Shaping a nanobody against a Stappiaceae surface antigen domain-containing protein

The starting design is a nanobody (VHH) with no settled position on its target, a surface antigen domain-containing protein from Stappiaceae. Every structure and binding outcome described here is computed, not measured.

Target sequence, possibly a single domain of the protein: MLFLLTTLLSACTEVTSQVDLGDGLTEGGSSLGSSDRSIAKKNLQHALEKSLSGNAMRWQNPASGASGSVTPLRTWKTAQGTYCRAYLERITFSSGKSLSREGIACRTSSAVWLSA

Starting nanobody: QVQLVESGGGVVQPGRSLRLSCAASGSITRIINMGWYRQAPGKQRELVASILSVGSITNYADSVKGRFTISRDNSKNTMYLQMNSLKPEDTAVYYCYADIVIYRGGSISGLGKYWGQGTQVTVSS

A model of the two together, with the target as the first chain:
């Protein structure tokens, strides 16, 4: 069982690897399964694309008992016009433990938000 | 408290190459986006190339595609622009820029926008 807390970011999350949601994120031995990660990733894309700042977008996975939310916080543009949003993500694992983190993501021309 | 410093400009003949560097120093937190703009006399400043930290996604002006390559060295907080097959129309002052996260009280507060002082590139016979 591999737990990685490292912060190398170029291959951004690389040391080995860590950790976006679902890619090794753990809390006291709890982790997201692959279906949880898929749901969370889709929820993140929807929240960043559609939610107003301050409005949480939530998900649940009844099969695992995991749940989470994404709340966009602020939106900026880069110098060449790329939109980026800060967000708060909360995960409640099936164990009942919770984790919160802030992230920032930027919108590509294909309308996909990539975590920075 | 962040400074961007360009280097590598100069005078070269058409068809030659130059490599520009942009070093970031100071209170560097997380660089989201870096890139190069250029401005020739009498013209508007234009984007040349940029690189988003996420996914290392690059973007190039049509006039430089295939000739210029942007890259980063994360260990040195430095960005490079390799300029091959230079043409007289590439003559300009080249400016690097960066969008860098501002934290306040441990939370993301915004993106600071920073510009270098510029470095002259002249391509002439």
């Amino acid at each position: 069982m591999l737990f990685l807390l490292t912060t190398l970011l170029s291959a951004c999350t690389e040391v080995t690897s860590q950790v976006d949601l679902g890619d090794g994120l753990t809390e006291g031995g709890s982790s997201l399964g692959s279906s949880d990660r898929s749901i969370a990733k889709k929820n993140l894309q929807h929240a960043l694309e559609k939610s107003l700042s301050g409005n949480a977008m939530r998900w649940q996975n009844p099969a695992s008992g995991a749940s989470g939310s994404v709340t966009p916080l602020r939106t900026w543009k880069t110098a060449q016009g790329t939109y980026c949003r800060a967000y708060l993500e909360r995960i409640t694992f099936s164990s009942g433990k919770s984790l919160s983190r802030e992230g920032i993501a930027c919108r590509t021309s294909s309308a996909v938000w990539l975590s920075a | 408290q962040v400074q961007l410093v360009e280097s590598g400009g100069g005078v070269v003949q058409p068809g030659r190459s130059l490599r520009l560097s942009c070093a970031a120093s100071g209170s560097i937190t997380r660089i989201i986006n870096m890139g190069w703009y250029r401005q020739a006399p009498g013209k508007q400043r234009e984007l040349v190339a940029s690189i988003l930290s996420v996914g290392s996604i690059t973007n190039y002006a049509d006039s430089v595609k295939g000739r210029f390559t942007i890259s980063r060295d994360n260990s040195k907080n430095t960005m490079y622009l390799q300029m091959n097959s230079l043409k007289p129309e590439d003559t300009a002052v080249y400016y690097c820029y960066a969008d860098i996260v501002i934290y306040r009280g441990g939370s993301i507060s915004g993106l600071g926008k920073y510009w270098g002082q510029g470095t002259q590139v002249t391509v002439s016979s």

Numbering runs sequentially along each chain, not by an antibody scheme. Each variant is made from the best design so far, called the baseline, and compared with it.

1. What follows from swapping S to T at position 50 in the binder's CDR2, with D to Y at 99 and S to R at 109 in CDR3, none of which has a dependable contact? The variant scores below the baseline and is dropped. It still has no settled position, so contacts cannot explain the loss.

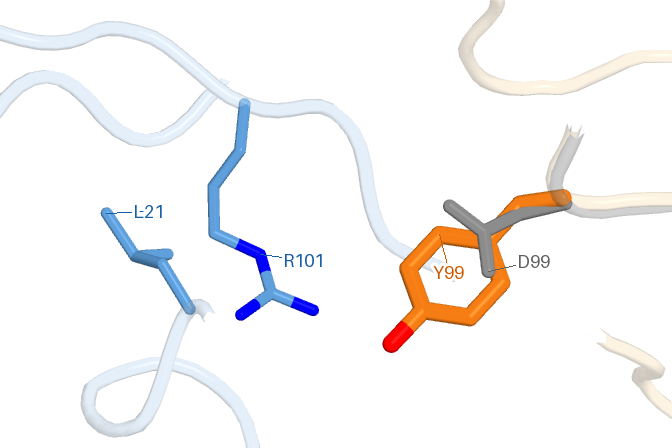
D to Y at 99 near target L21 and R101, with the old binder laid onto the new pose, the old side chain gray, the new one orange and target residues blue. Here and below, any dashes link polar atoms that lie close in one sampled model; the text follows the consensus of the predictions, so the two can differ.

2. With no contacts to go on, how does the binder fare with N to P at position 33 in CDR1, plus Y to W at 97 and I to F at 108 in CDR3? The result is a predicted loss, and the starting design stays. The model again cannot place the binder reliably, leaving the cause open.

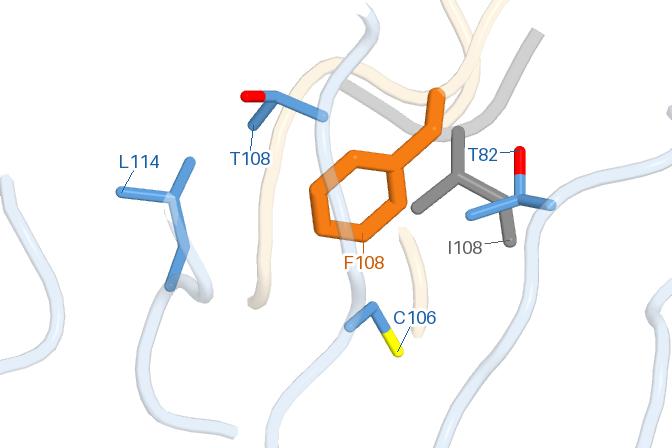
I to F at 108 near target T82, C106, T108 and L114, with the old binder laid onto the new pose.

3. What about N to L at position 33 and S to D at 109, two residues likewise without known partners? This variant is predicted to bind more weakly and is set aside. No definite interface emerges from which to judge either swap.

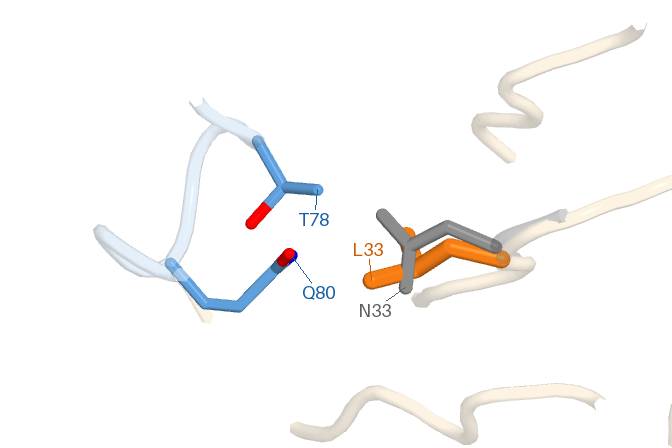
N to L at 33 near target T78 and Q80, with the old binder laid onto the new pose.

4. Neither I57 in CDR2 nor S107 in CDR3 has an established contact, so what comes of I to R at position 57 and S to H at 107? The modelled interface improves, and this becomes the baseline. The binder now settles on the target's strands, with R57 against target T108, while H107 packs against target E102 and hydrogen bonds to it. Histidine can donate a hydrogen bond to a carboxylate and reaches farther than serine, which may help anchor CDR3, though either swap could be responsible.

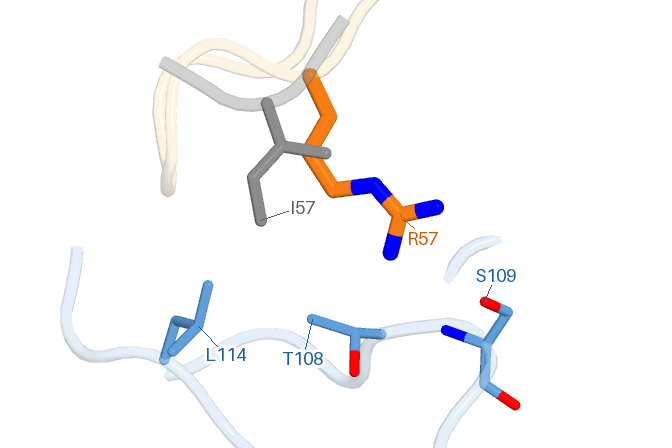
I to R at 57 beside target T108, S109 and L114.

5. In CDR2, V54 rests on target C106, L114, S115 and A116. In CDR3, I108 and L111 both touch target W76, and I108 also meets A86 and bonds through its backbone to E102. What happens with V to T at position 54, I to V at 108 and L to W at 111? The variant scores far below the baseline and is discarded. The binder loses its defined position. A more polar residue, a shorter one and a much bulkier one may together spoil the fit to these largely nonpolar patches.

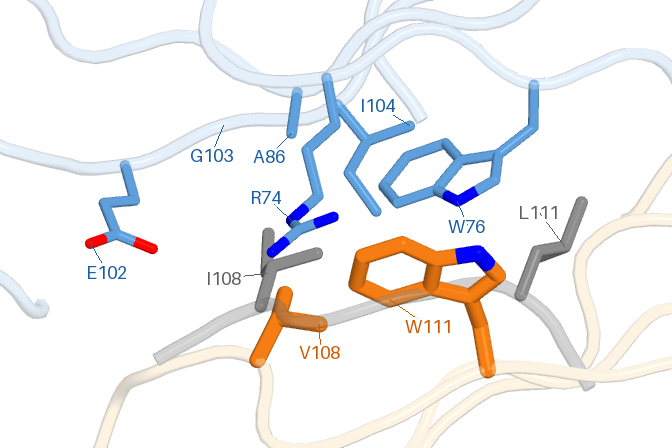
I to V at 108 and L to W at 111, laid onto the earlier pose near target W76, A86, E102 and I104.

6. Binder L52 in CDR2 lies against target T82, and binder D99 against target T78. What is the effect of L to Q at position 52 and D to E at 99? The variant is predicted to bind more tightly, and both swaps carry forward. Q52 hydrogen bonds to T82, while E99 keeps T78 and bonds to the backbone of target A79. Packing lapses between binder I32, V54 and R57 and target I104, S115 and T108, respectively. The new bonds plausibly outweigh this: an amide suits a threonine hydroxyl, and glutamate reaches farther than aspartate.

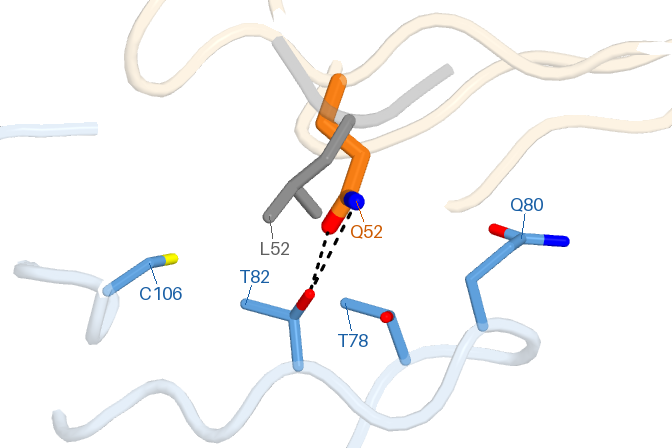
L to Q at 52 beside target T78, Q80, T82 and C106.

7. Binder E99 holds target T78 and A79, the backbone of S109 bonds to target R74, and G110 grazes that arginine. How do E to D at position 99, S to G at 109 and G to L at 110 play out? They bring a large predicted loss, and the baseline stands. No reliable placement survives. Aspartate probably cannot reach A79, but an earlier baseline docked with it, so another suspect is leucine replacing a glycine whose flexibility the loop may use.

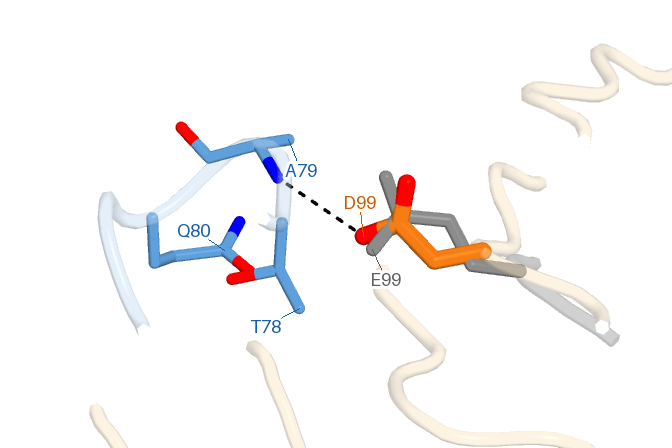
E to D at 99 beside target T78, A79 and Q80.

8. Binder V54 covers target C106, L114 and A116, G110 brushes R74, and L111 leans on W76. Where do V to T at position 54, G to N at 110 and L to A at 111 lead? The modelled interface deteriorates, so none is kept. T54 loses A116, N110 packs against R74 and W76, and A111 still touches W76. Binder R30 and V101 gain packing, S50 and H107 lose some, and the backbone bond to target R74 moves from binder S109 to I108. Thinner hydrophobic coverage at 54 and 111 may cost more than the new contacts repay.

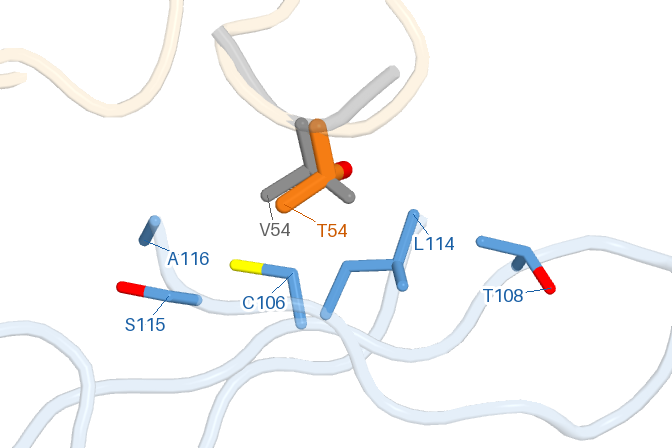
V to T at 54 beside target C106, L114 and A116.

9. In CDR3, V101 touches target I104, Y103 has no consistent partner, and L111 meets target W76. What results from V to P at position 101, Y to D at 103 and L to I at 111? A predicted gain makes this the baseline. P101 and I111 keep the same partners. Elsewhere, binder Q52 adds a hydrogen bond to target T78, and binder R30 trades its bond to the backbone of target A116 for packing against I104. Proline may stiffen the loop in a useful shape, but the swapped residues' own contacts do not explain the gain.

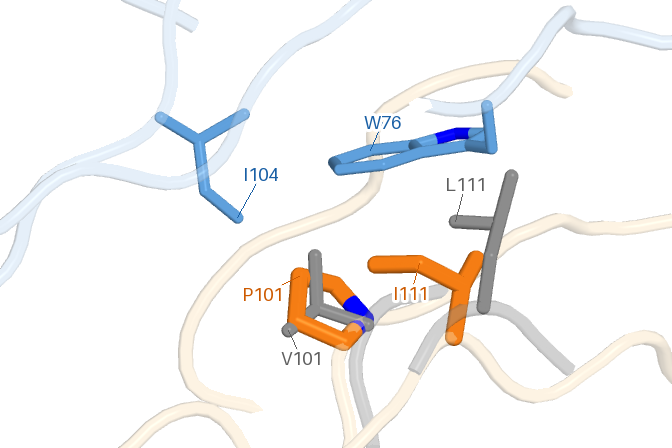
L to I at 111 and V to P at 101 beside target W76 and I104.

10. Binder E99 engages target T78 and A79, and I108 sits on target A86 and I104. The backbones of binder I108 and S109 bond to E102 and R74, respectively. What do E to K at position 99, I to E at 108 and S to Y at 109 do? Predicted binding is far weaker, and the baseline is unchanged. The binder no longer finds a clear site. A likely contributor is the carboxylate at 108, which would face a nonpolar patch beside acidic E102, though the charge reversal and the bulky tyrosine may also matter.

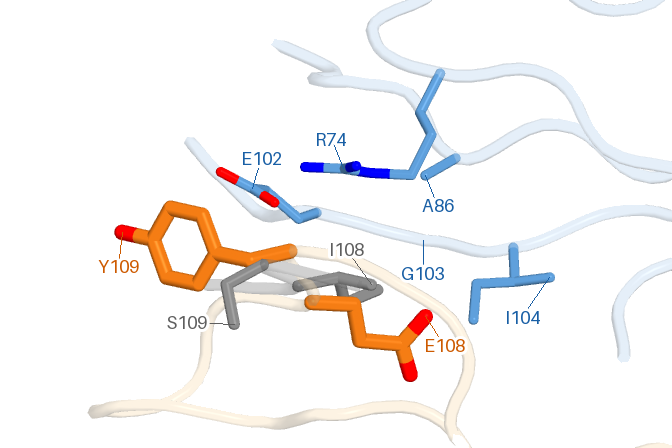
I to E at 108 and S to Y at 109, laid onto the earlier pose near target R74, A86, E102 and I104.

11. With binder I108 on that same patch and G110 just reaching target R74, what follows from I to G at position 108 and G to N at 110? The variant falls far below the baseline and is not kept. Its placement becomes uncertain. Since variant 8 stays docked with N110, the likelier cause is glycine at 108, which removes the hydrophobic side chain and may loosen the backbone that bonds to target E102.

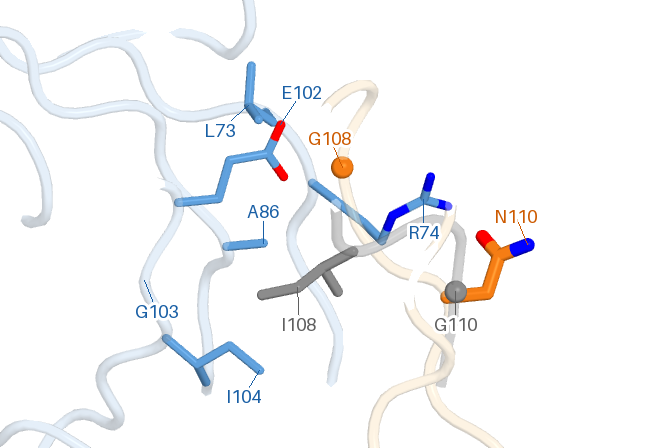
I to G at 108 and G to N at 110, laid onto the earlier pose near target R74, A86, E102 and I104.

12. Binder N33 hydrogen bonds to target Q80, S109 bonds through its backbone to R74, and I111 rests on W76. How does the design respond to N to L at position 33, S to G at 109 and I to L at 111? It scores above the baseline and replaces it. L33 packs against target A79 and Q80, G109 only skims R74 and W76, and L111 keeps W76. Binder S50 exchanges packing for a hydrogen bond with Q80, and Q52 now packs against T78 and Q80. A closer fit around this target loop may offset the lost backbone bond. L33 also appears in variant 3, where there is no settled interface for it to reinforce.

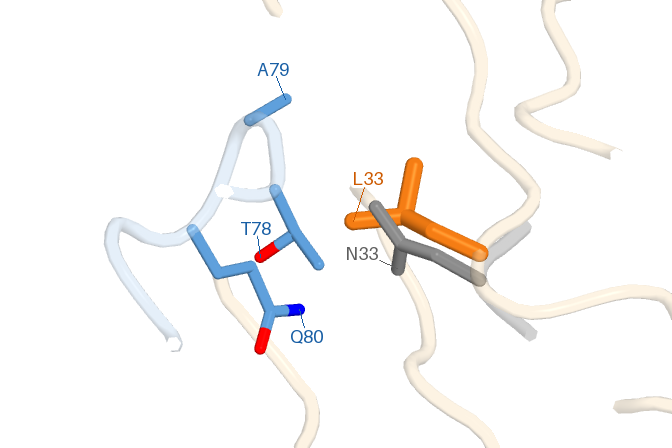
N to L at 33 beside target T78, A79 and Q80.

13. In CDR1, I32 lightly touches target T78, C84, I104, C106 and A116, while binder H107 bonds to and packs against E102. What comes of I to S at position 32 and H to T at 107? The predicted loss is large, so the baseline holds. The model can no longer position the binder with any certainty. Threonine may be too short to reach E102, and I32 may fill space or support its loop despite its light contacts; the two effects cannot be separated.

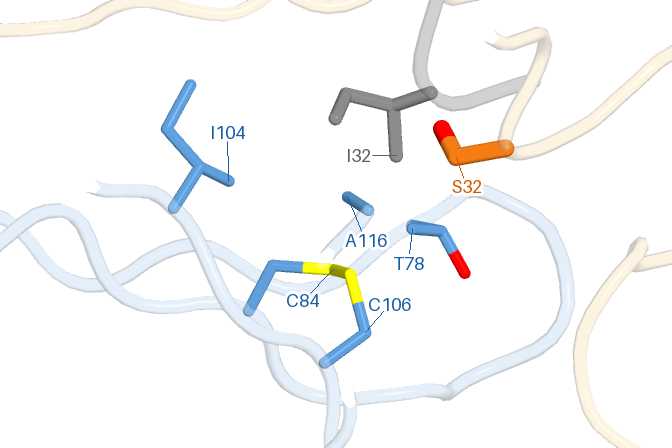
I to S at 32 beside target T78, C84, I104, C106 and A116.

14. Binder S50 bonds to target Q80 through both backbone and side chain, E99 holds T78 and A79, and G109 skims R74 and W76. What happens with S to R at position 50, E to V at 99 and G to D at 109? The modelled interface deteriorates sharply, and the swaps are dropped. The binder sits differently: R50 meets target I104 and lies near the like charge of target R101, V99 touches A116, and D109 grazes target T108. Losing the polar bonds to A79 and Q80 probably helps dislodge it.

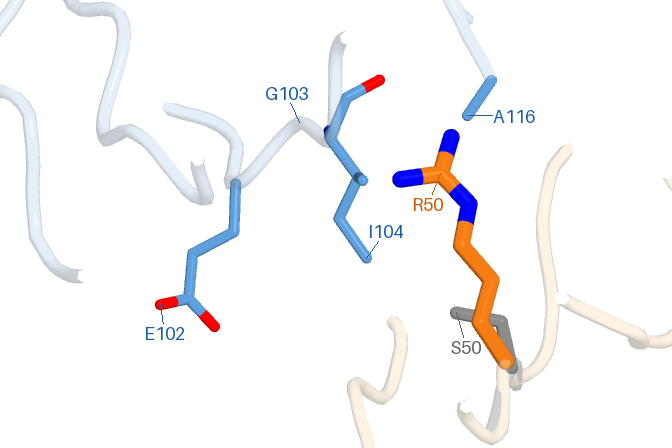
S to R at 50 near target E102, G103, I104 and A116, with the old binder laid onto the new pose.

15. Starting again with binder S50 bonded to target Q80 and G109 near R74 and W76, what do S to K at position 50 and G to Y at 109 produce? The variant is predicted to bind far more weakly, and the baseline remains. No dependable arrangement appears, even with E99 intact. Lysine may crowd the space beside Q80, or tyrosine may distort CDR3.

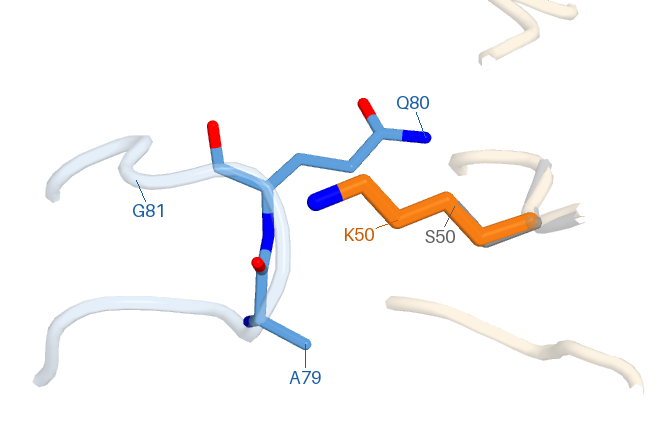
S to K at 50, laid onto the earlier pose near target A79, Q80 and G81.

The best design overall is variant 12, which scores far above the start and has a well-defined predicted interface. Its swaps leave L33, Q52, R57, E99, P101, D103, H107 and G109 in the binder.

Final sequence: QVQLVESGGGVVQPGRSLRLSCAASGSITRIILMGWYRQAPGKQRELVASIQSVGSRTNYADSVKGRFTISRDNSKNTMYLQMNSLKPEDTAVYYCYAEIPIDRGGHIGGLGKYWGQGTQVTVSS

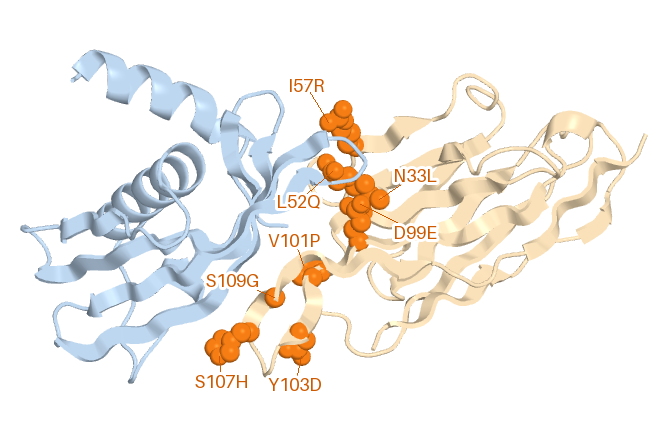
The whole final complex, with the target pale blue, the binder pale orange and side chains that differ from the start as orange spheres.

The predictions favor hydrophobic coverage of the target's strands: binder I108 on target A86 and I104, P101 on W76 and I104, leucine or isoleucine at 111 on W76, and V54 on C106, L114 and A116. Hydrogen bonds appear to position CDR3, running from the I108 backbone to target R74 and E102, and from H107 to E102.

Around target T78 to T82, they favor mostly polar partners. On the binder these are a small S50 bonding to Q80, the Q52 amide bonding to both threonines, R57 bonding to Q80 and T82, and an E99 long enough to reach the A79 backbone, with L33 packing alongside.

They disfavor shrinking or charging binder position 108, long basic residues at 50, replacing glutamate at 99, threonine at 54, tyrosine or charged residues at 109, replacing glycine at 110, very small or very large residues at 111, and giving up I32 and H107 together. Because every variant combines swaps, each preference for a single position remains an inference.